Fitting a minibinder to a mycoplasma NifU domain

How can a small helical protein cover a surface where greasy side chains lie among polar and charged ones? Burying hydrocarbon is favorable, but a polar group that loses its water needs a new partner. That is the problem posed by a site spanning helix and strand on the NIF system FeS cluster assembly NifU N-terminal domain-containing protein of Mycoplasmopsis gallinacea.

Target sequence: MHFNPNDAREIIMSNYKKAKEHKNVFHFVSETCSDDIFLYAKFENDVLVDYDYTAKGCSVFLSATEIFLNLVKNKTRNQIKELYALFDQFINQENLTEEQVKSLGDLWVFFNVKTHLNRVACALLTPKNLEKL

Starting binder, 80 residues: SISNEEMKEYIKEKFREHGYEIEVSDLKLLIILEAILKLSEGVFTEEDKEKMARVFGVSVEEYEKMAEILLEVYEELARQ

The two are predicted to dock like this:
Amino acid sequence: MHFNPNDAREIIMSNYKKAKEHKNVFHFVSETCSDDIFLYAKFENDVLVDYDYTAKGCSVFLSATEIFLNLVKNKTRNQIKELYALFDQFINQENLTEEQVKSLGDLWVFFNVKTHLNRVACALLTPKNLEKL
Amino acid sequence: SISNEEMKEYIKEKFREHGYEIEVSDLKLLIILEAILKLSEGVFTEEDKEKMARVFGVSVEEYEKMAEILLEVYEELARQ
Repeated sequence: MHFNPNDAREIIMSNYKKAKEHKNVFHFVSETCSDDIFLYAKFENDVLVDYDYTAKGCSVFLSATEIFLNLVKNKTRNQIKELYALFDQFINQENLTEEQVKSLGDLWVFFNVKTHLNRVACALLTPKNLEKL
Repeated sequence: SISNEEMKEYIKEKFREHGYEIEVSDLKLLIILEAILKLSEGVFTEEDKEKMARVFGVSVEEYEKMAEILLEVYEELARQ
């Protein structure tokens, strides 16, 4: 049998297209900066039972993505929506109760993102898109 | 033709042959196949390398060893 690099590329490309179109794979991009994420998210019985992602962008986007996904692993869609709503309120400097701030876990580190380099959209990209799944 | 599930198993076996046990979700399959295409076309950047090291959870130096496995996948698919 011969060496067929074009056939190899066709096999790889065909599999790439199928993987990209998989029902649990999502692509979110920022309209305002270079933030970009491919997210694998698997829900079973309304619970986020597994995720993985690859992303590029600013440090605020990357760290917010990691922290938010870690907090919502094994949570229901409604719990994810609730955490997103609290985080959105928090990062926009709305008053939260002490209990609500505690529920944010490590997301509290983004308390000054709005006034620092106007990075609210970066911090919210993954949470906003995930809660709509 | 090869299904996505067959491709995942093929990739896992190639890594296993080199002493690596990896998981290949649908997302990792997407990322790995993109990397193989870029490597085969000579357009793989330093940014791509850093991304792949993060995906595999290894240092950039360790990923450079894994990149040779990715190229082996391409080369073996080209031999029939």

Nothing here is measured in a laboratory: the structures are predicted, and each effect is judged from the computed interface. Every design is built on and compared with the best so far, called the parent sequence. All substitutions are in the binder.

Problem: What does Ile2→His/Leu27→Asp/Ile31→Ser do to the starting binder?

Solution: It is expected to hurt. In the parent sequence, Ile2 in the opening loop touches target Ile11. On helix 2, Leu27 lies against target Phe38, Tyr40, Asp52 and Tyr53, and Ile31 meets target Thr54. The variant cannot be placed reliably, plausibly because three hydrophobic contacts turn polar at once.

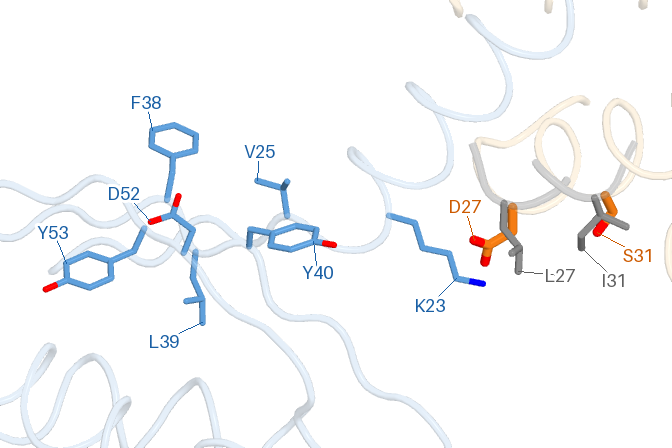
Leu27→Asp/Ile31→Ser near target Phe38, Tyr40, Asp52 and Tyr53, with old side chains gray, new ones orange and target residues blue. Each close-up shows one of several predicted models, with close polar atoms joined by dashes; the description keeps to bonds found in a majority of the models.

Problem: How does Leu30→Trp, on helix 2, fare?

Solution: The modelled interface improves, and this design becomes the parent sequence. Leucine touches target Tyr16, Ala19, Lys20 and Phe38. Tryptophan keeps target Tyr16 and Lys20, reaches His22 and Val25, and hydrogen bonds to the Lys20 backbone. Binder Glu34 also gains a hydrogen bond to target Tyr16. An indole offers both a broad nonpolar face and an NH donor, which probably suits this partly polar spot.

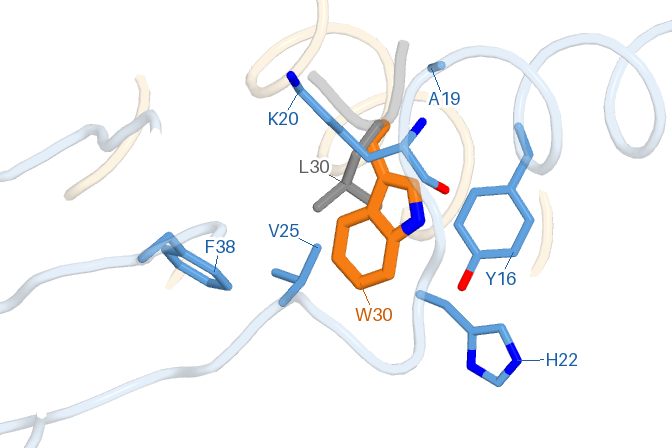
Leu30→Trp among target Tyr16, Ala19, Lys20, His22, Val25 and Phe38.

Problem: With Trp30 in place, what follows from Ile31→Val/Leu37→Ala/Lys51→Tyr?

Solution: This is a far poorer predicted binder, with no dependable docking. In the parent sequence, Ile31 touches target Phe38, Leu37 covers target Ile12 and Met13, and Lys51 on helix 3 meets target His27. Shortening two helix 2 side chains may leave gaps, although the new tyrosine could also contribute.

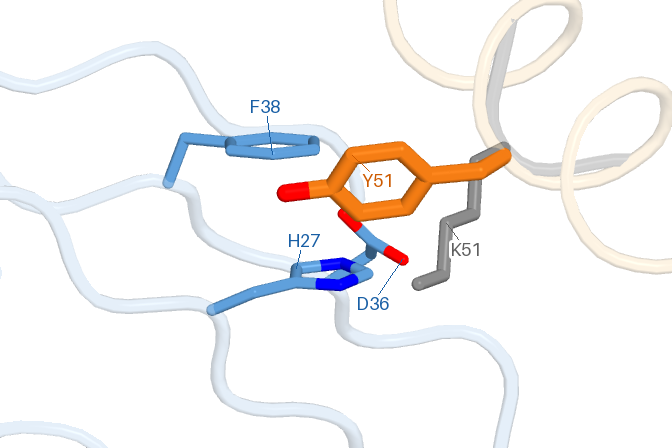
Lys51→Tyr, overlaid on the parent pose, near target His27, Asp36 and Phe38.

Problem: What about Asn4→Gln/Leu37→Gln/Gln80→Glu?

Solution: The set is predicted to weaken binding greatly, and its placement is uncertain. Binder Asn4, on helix 1, originally hydrogen bonds to target Asn15 and the Ala19 backbone, while Gln80 only grazes the target's N terminus. An amide replacing Leu37 is a likely cost, since target Ile12 and Met13 offer it nonpolar side chains.

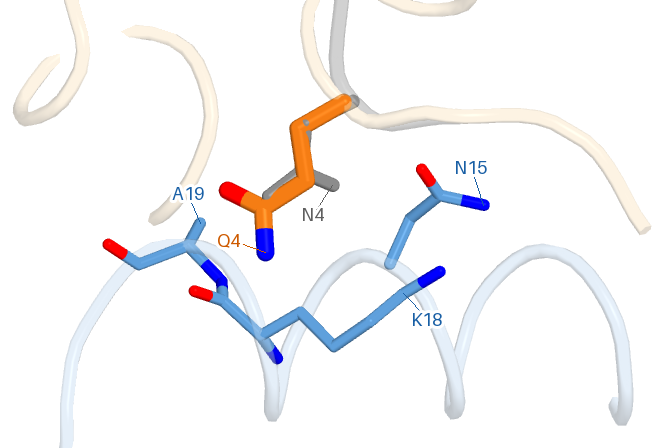
Asn4→Gln, overlaid on the parent pose, beside target Asn15, Lys18 and Ala19.

Problem: How does the interface respond to Ser3→Gln/Glu34→Asp/Tyr74→Phe?

Solution: The modelled interface deteriorates sharply, leaving no trustworthy arrangement. Beforehand, Ser3 hardly reaches target Asn15, Glu34 hydrogen bonds to target Tyr16, and Tyr74 on helix 4 rests on target Pro5, Ala8 and Ile12. Aspartate may be too short to keep that bond, and phenylalanine lacks a hydroxyl, but their effects cannot be separated.

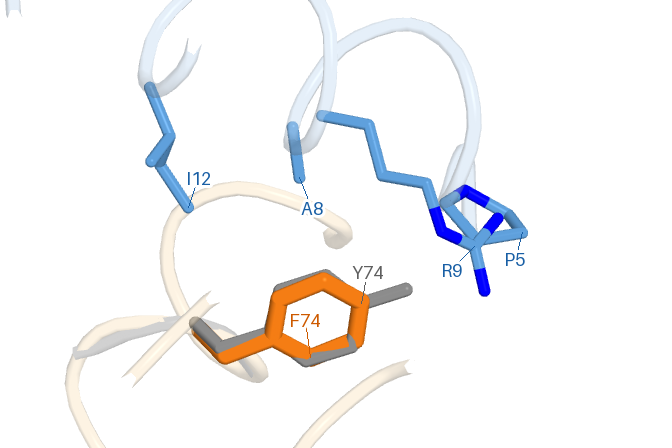
Tyr74→Phe, overlaid on the parent pose, with target Pro5, Ala8, Arg9 and Ile12.

Problem: What happens with Leu27→Asp/Leu29→Phe/Leu37→Ile, all on helix 2?

Solution: They are expected to hurt badly, and no clear binding mode emerges. Leu27 normally sits among target Lys20, Val25, Phe38, Asp52 and Tyr53, so aspartate there might bury a charge beside another acid. The other substitutions reshape the side chains that touch target Ala19 (Leu29) and target Ile12 and Met13 (Leu37).

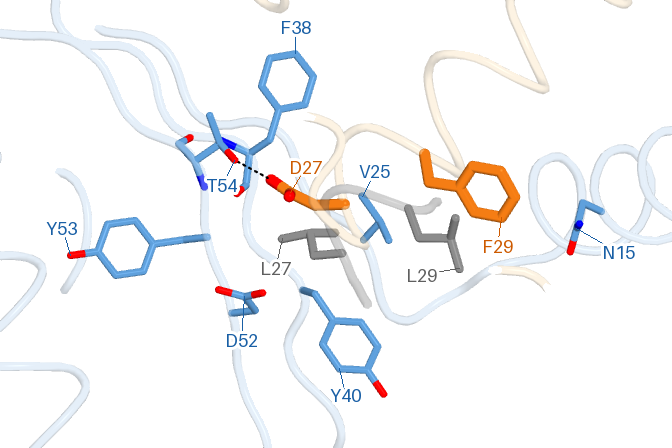
Leu27→Asp/Leu29→Phe with target Asn15, Val25, Phe38, Asp52 and Tyr53.

Problem: Does Leu27→Met/Tyr74→His/Leu77→Phe help or hurt?

Solution: Predicted binding is much weaker, and the binder's position is unresolved. Methionine keeps position 27 nonpolar but is more flexible. In the parent sequence, Tyr74 and Leu77 together cover target Ala8 and Ile12, a fit that a more polar ring and a bulkier neighbor could spoil.

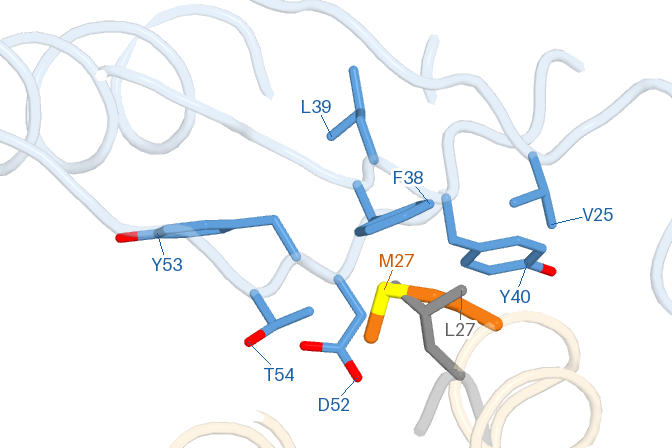
Leu27→Met near target Val25, Phe38, Tyr40, Asp52 and Tyr53.

Problem: What is the effect of Asn4→Ala/Leu33→Gln/Leu37→Ile?

Solution: The design is a much poorer predicted binder and finds no convincing fit. Alanine cannot make the side-chain hydrogen bonds of binder Asn4. Leu33, on helix 2, lies against target Ile12, Asn15 and Tyr16, where glutamine may be costly to bury. Isoleucine branches closer to the backbone than Leu37 and may fit differently.

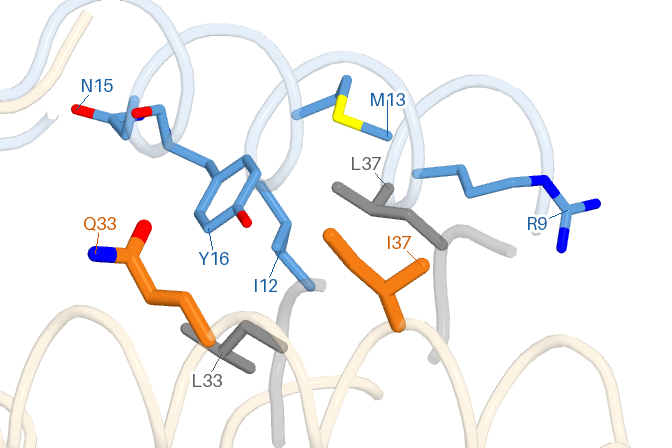
Leu33→Gln/Leu37→Ile beside target Arg9, Ile12, Met13, Asn15 and Tyr16.

Problem: Where does Asn4→Phe/Leu27→Phe/Glu75→Arg lead?

Solution: The modelled interface deteriorates. Phe4 still touches target Asn15, Lys18 and Ala19 but makes no hydrogen bonds, and binder Ile2 loses its backbone bond to target Asn15. Phe27 gains target Tyr40 while giving up Lys20, Val25 and Phe38. Arg75 loses glutamate's faint contact with target Phe3. These losses seem to outweigh the gains, which include Trp30 reaching target Thr54.

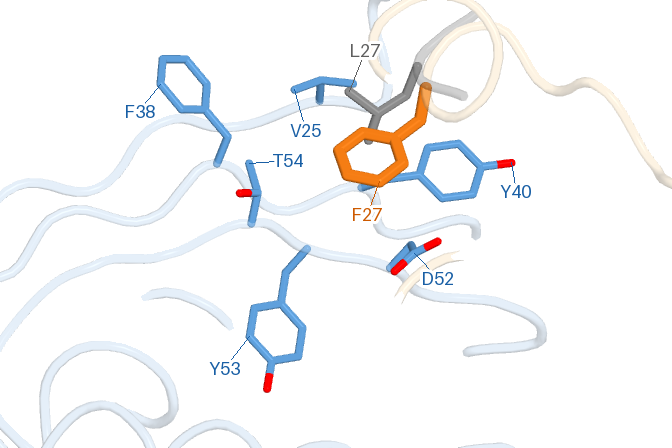
Leu27→Phe, with the old binder overlaid on the new pose, near target Val25, Phe38, Tyr40 and Tyr53.

Problem: What does Ser25→Asn do in the loop before helix 2?

Solution: It is predicted to weaken binding. Serine has no lasting contact, whereas asparagine hydrogen bonds to target Asp52 and the Tyr53 backbone. However, binder Asn4 loses hydrogen bonds to target Asn15 and Ala19. A local gain apparently comes at a price elsewhere in this design.

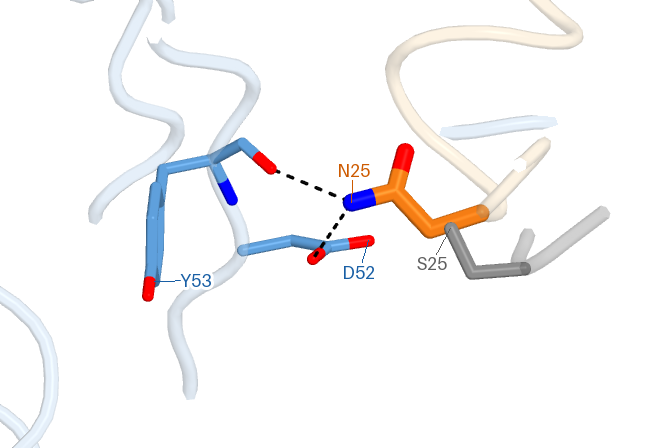
Ser25→Asn beside target Asp52 and Tyr53.

Problem: How does Leu33→Lys/Val55→Phe/Glu75→Tyr compare with the parent sequence?

Solution: It is expected to hurt severely, and no reliable complex results. Lysine brings a charge where Leu33 meets target Ile12, Asn15 and Tyr16. Val55, on helix 3, already touches target Phe38, so a ring might crowd it. Either seems a likelier cause than replacing Glu75, which just brushes target Phe3.

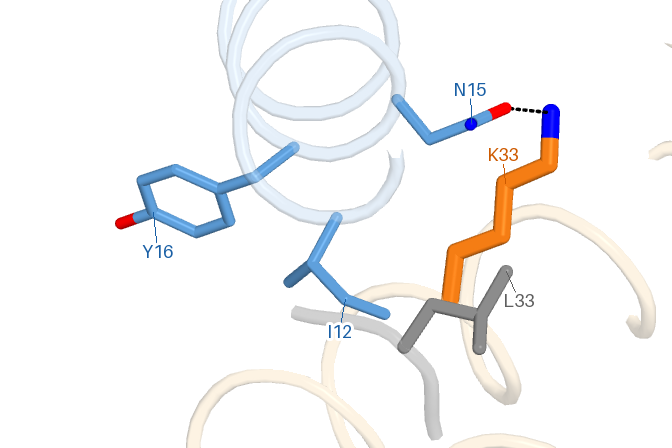
Leu33→Lys with target Ile12, Asn15 and Tyr16.

Problem: And Leu33→Thr/Glu34→Trp/Gln80→Ile?

Solution: Predicted binding falls steeply, with the docking left in doubt. Threonine offers the target helix less nonpolar surface than Leu33, and tryptophan removes the carboxylate that bonds to target Tyr16. Both plausibly matter more than Gln80, which only skims target Met1, His2 and Asn4.

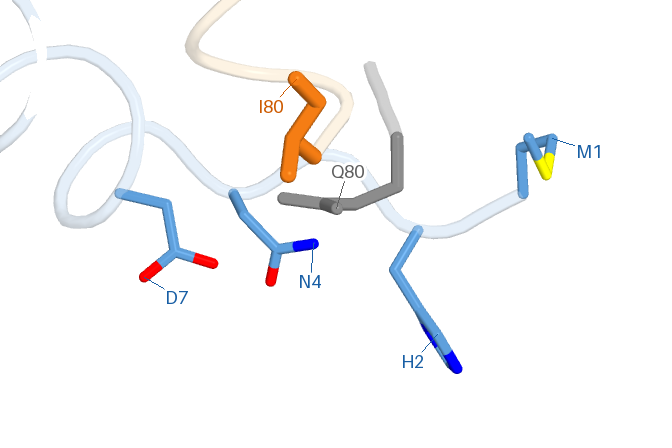
Gln80→Ile, overlaid on the parent pose, near target Met1, His2, Asn4 and Asp7.

Problem: What comes of Glu41→Asp, on helix 2?

Solution: It gives a far poorer predicted binder that cannot be positioned with confidence. Aspartate keeps the charge and is one methylene shorter. Glu41 has no persistent contact with the target, so the contacts do not explain this result.

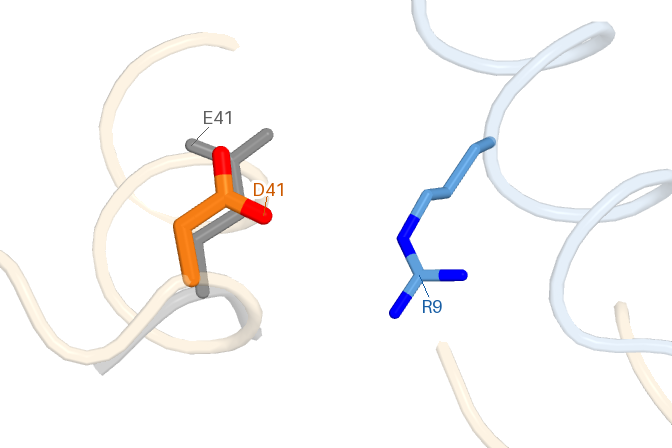
Glu41→Asp, overlaid on the parent pose, near target Arg9.

Problem: What does Val24→Ile/Ser25→Asn/Asp26→Asn do at the entry to helix 2?

Solution: It is predicted to strengthen binding greatly and becomes the parent sequence. Asn25 rests against target Asp52 and hydrogen bonds to it and to the Tyr53 backbone, this time without costing binder Asn4 its bonds. Leu27 also reaches target Leu39. Position 24 still has no steady contact, and position 26 still grazes target Ala19 and Lys20, now also Asp52. Removing a negative charge near that acid may help. Since Ser25→Asn alone is expected to hurt, the gain needs at least one of its companions.

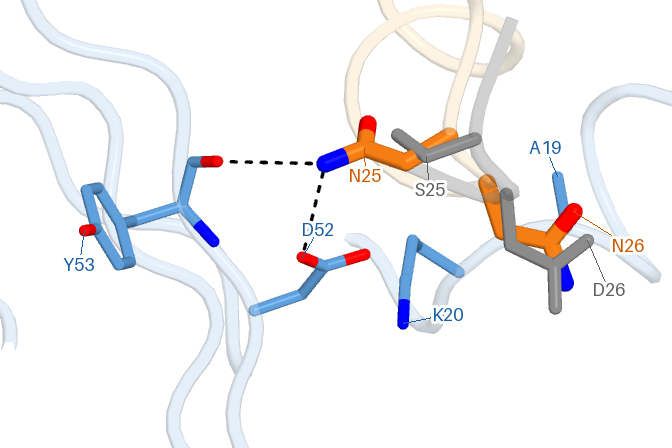
Ser25→Asn/Asp26→Asn with target Ala19, Lys20, Asp52 and Tyr53.

Problem: How does this parent sequence take Ile2→Met?

Solution: Predicted binding is essentially unchanged, so Ile2 stays. Methionine keeps the backbone hydrogen bond to target Asn15 but loses the contact with target Ile11, and binder Asn25 sits less snugly against target Asp52. Neither lost contact appears decisive.

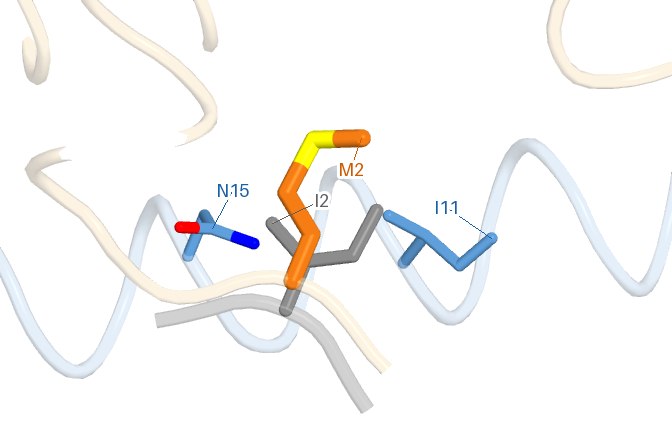
Ile2→Met beside target Ile11 and Asn15.

Problem: What results from Asn4→Leu/Ile31→Phe/Glu41→Asp?

Solution: The modelled interface improves, and all three are kept. Leu4 gives up asparagine's side-chain hydrogen bonds but retains the backbone bond to target Asn15 and lies against Asn15, Lys18 and Ala19. Phe31 adds target Val25 to the existing Phe38 contact. Asp41 forms a salt bridge with target Arg9, which Glu41 scarcely reaches. Elsewhere, Leu37 meets target Tyr16, Arg54 meets target Phe38, and the Val55 backbone bonds to target Thr54. No single substitution can take the credit, and the large predicted loss from Glu41→Asp alone in an earlier parent sequence suggests that context matters.

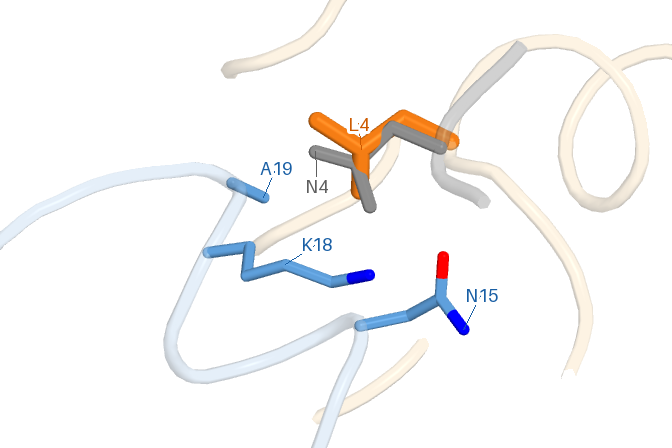
Asn4→Leu beside target Asn15, Lys18 and Ala19.

This last design is the best overall, a far better predicted binder than the start, with a confidently modelled interface. It carries Asn4→Leu/Val24→Ile/Ser25→Asn/Asp26→Asn/Leu30→Trp/Ile31→Phe/Glu41→Asp.

Final sequence: SISLEEMKEYIKEKFREHGYEIEINNLKLWFILEAILKLSDGVFTEEDKEKMARVFGVSVEEYEKMAEILLEVYEELARQ

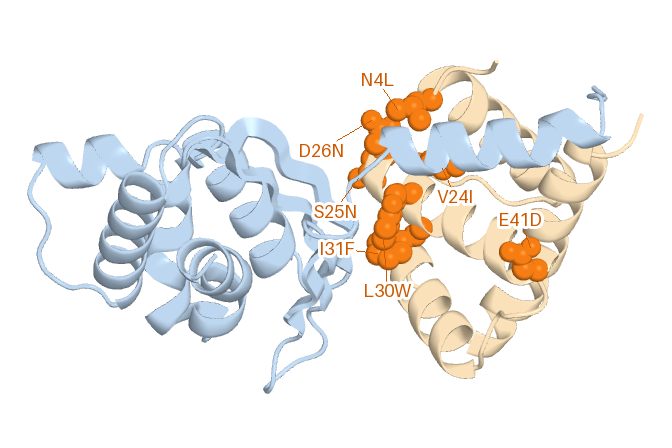
The final complex, with the target pale blue, the binder pale orange and side chains that differ from the start as orange spheres.

The predictions favor a binder whose helix 2 lays a hydrophobic face across the target's helix and strands. Leu27 and Phe31 cover target Val25 and Phe38, while Leu33 and Leu37 cover target Ile12 and Tyr16, with Tyr74 and Leu77 joining them around Ile12. At position 30 they favor tryptophan, a large ring that can also bond to the target backbone and the only gain isolated by a single substitution.

Around this core, the favored design matches polar groups: Asn25 with target Asp52 and Tyr53, next to a neutral residue 26; Glu34 with target Tyr16; Asp41 with target Arg9; and Arg54 with target Asp36. The backbone at binder positions 2 and 4 holds target Asn15.

The predictions argue against charged, polar or smaller side chains at binder positions 27, 33 and 37, and every design replacing one of these leucines, Glu34 or Tyr74 fares worse, although always alongside other substitutions. They also caution against copying Asn25 or Asp41 in isolation, since each appears in an improved design only in combination.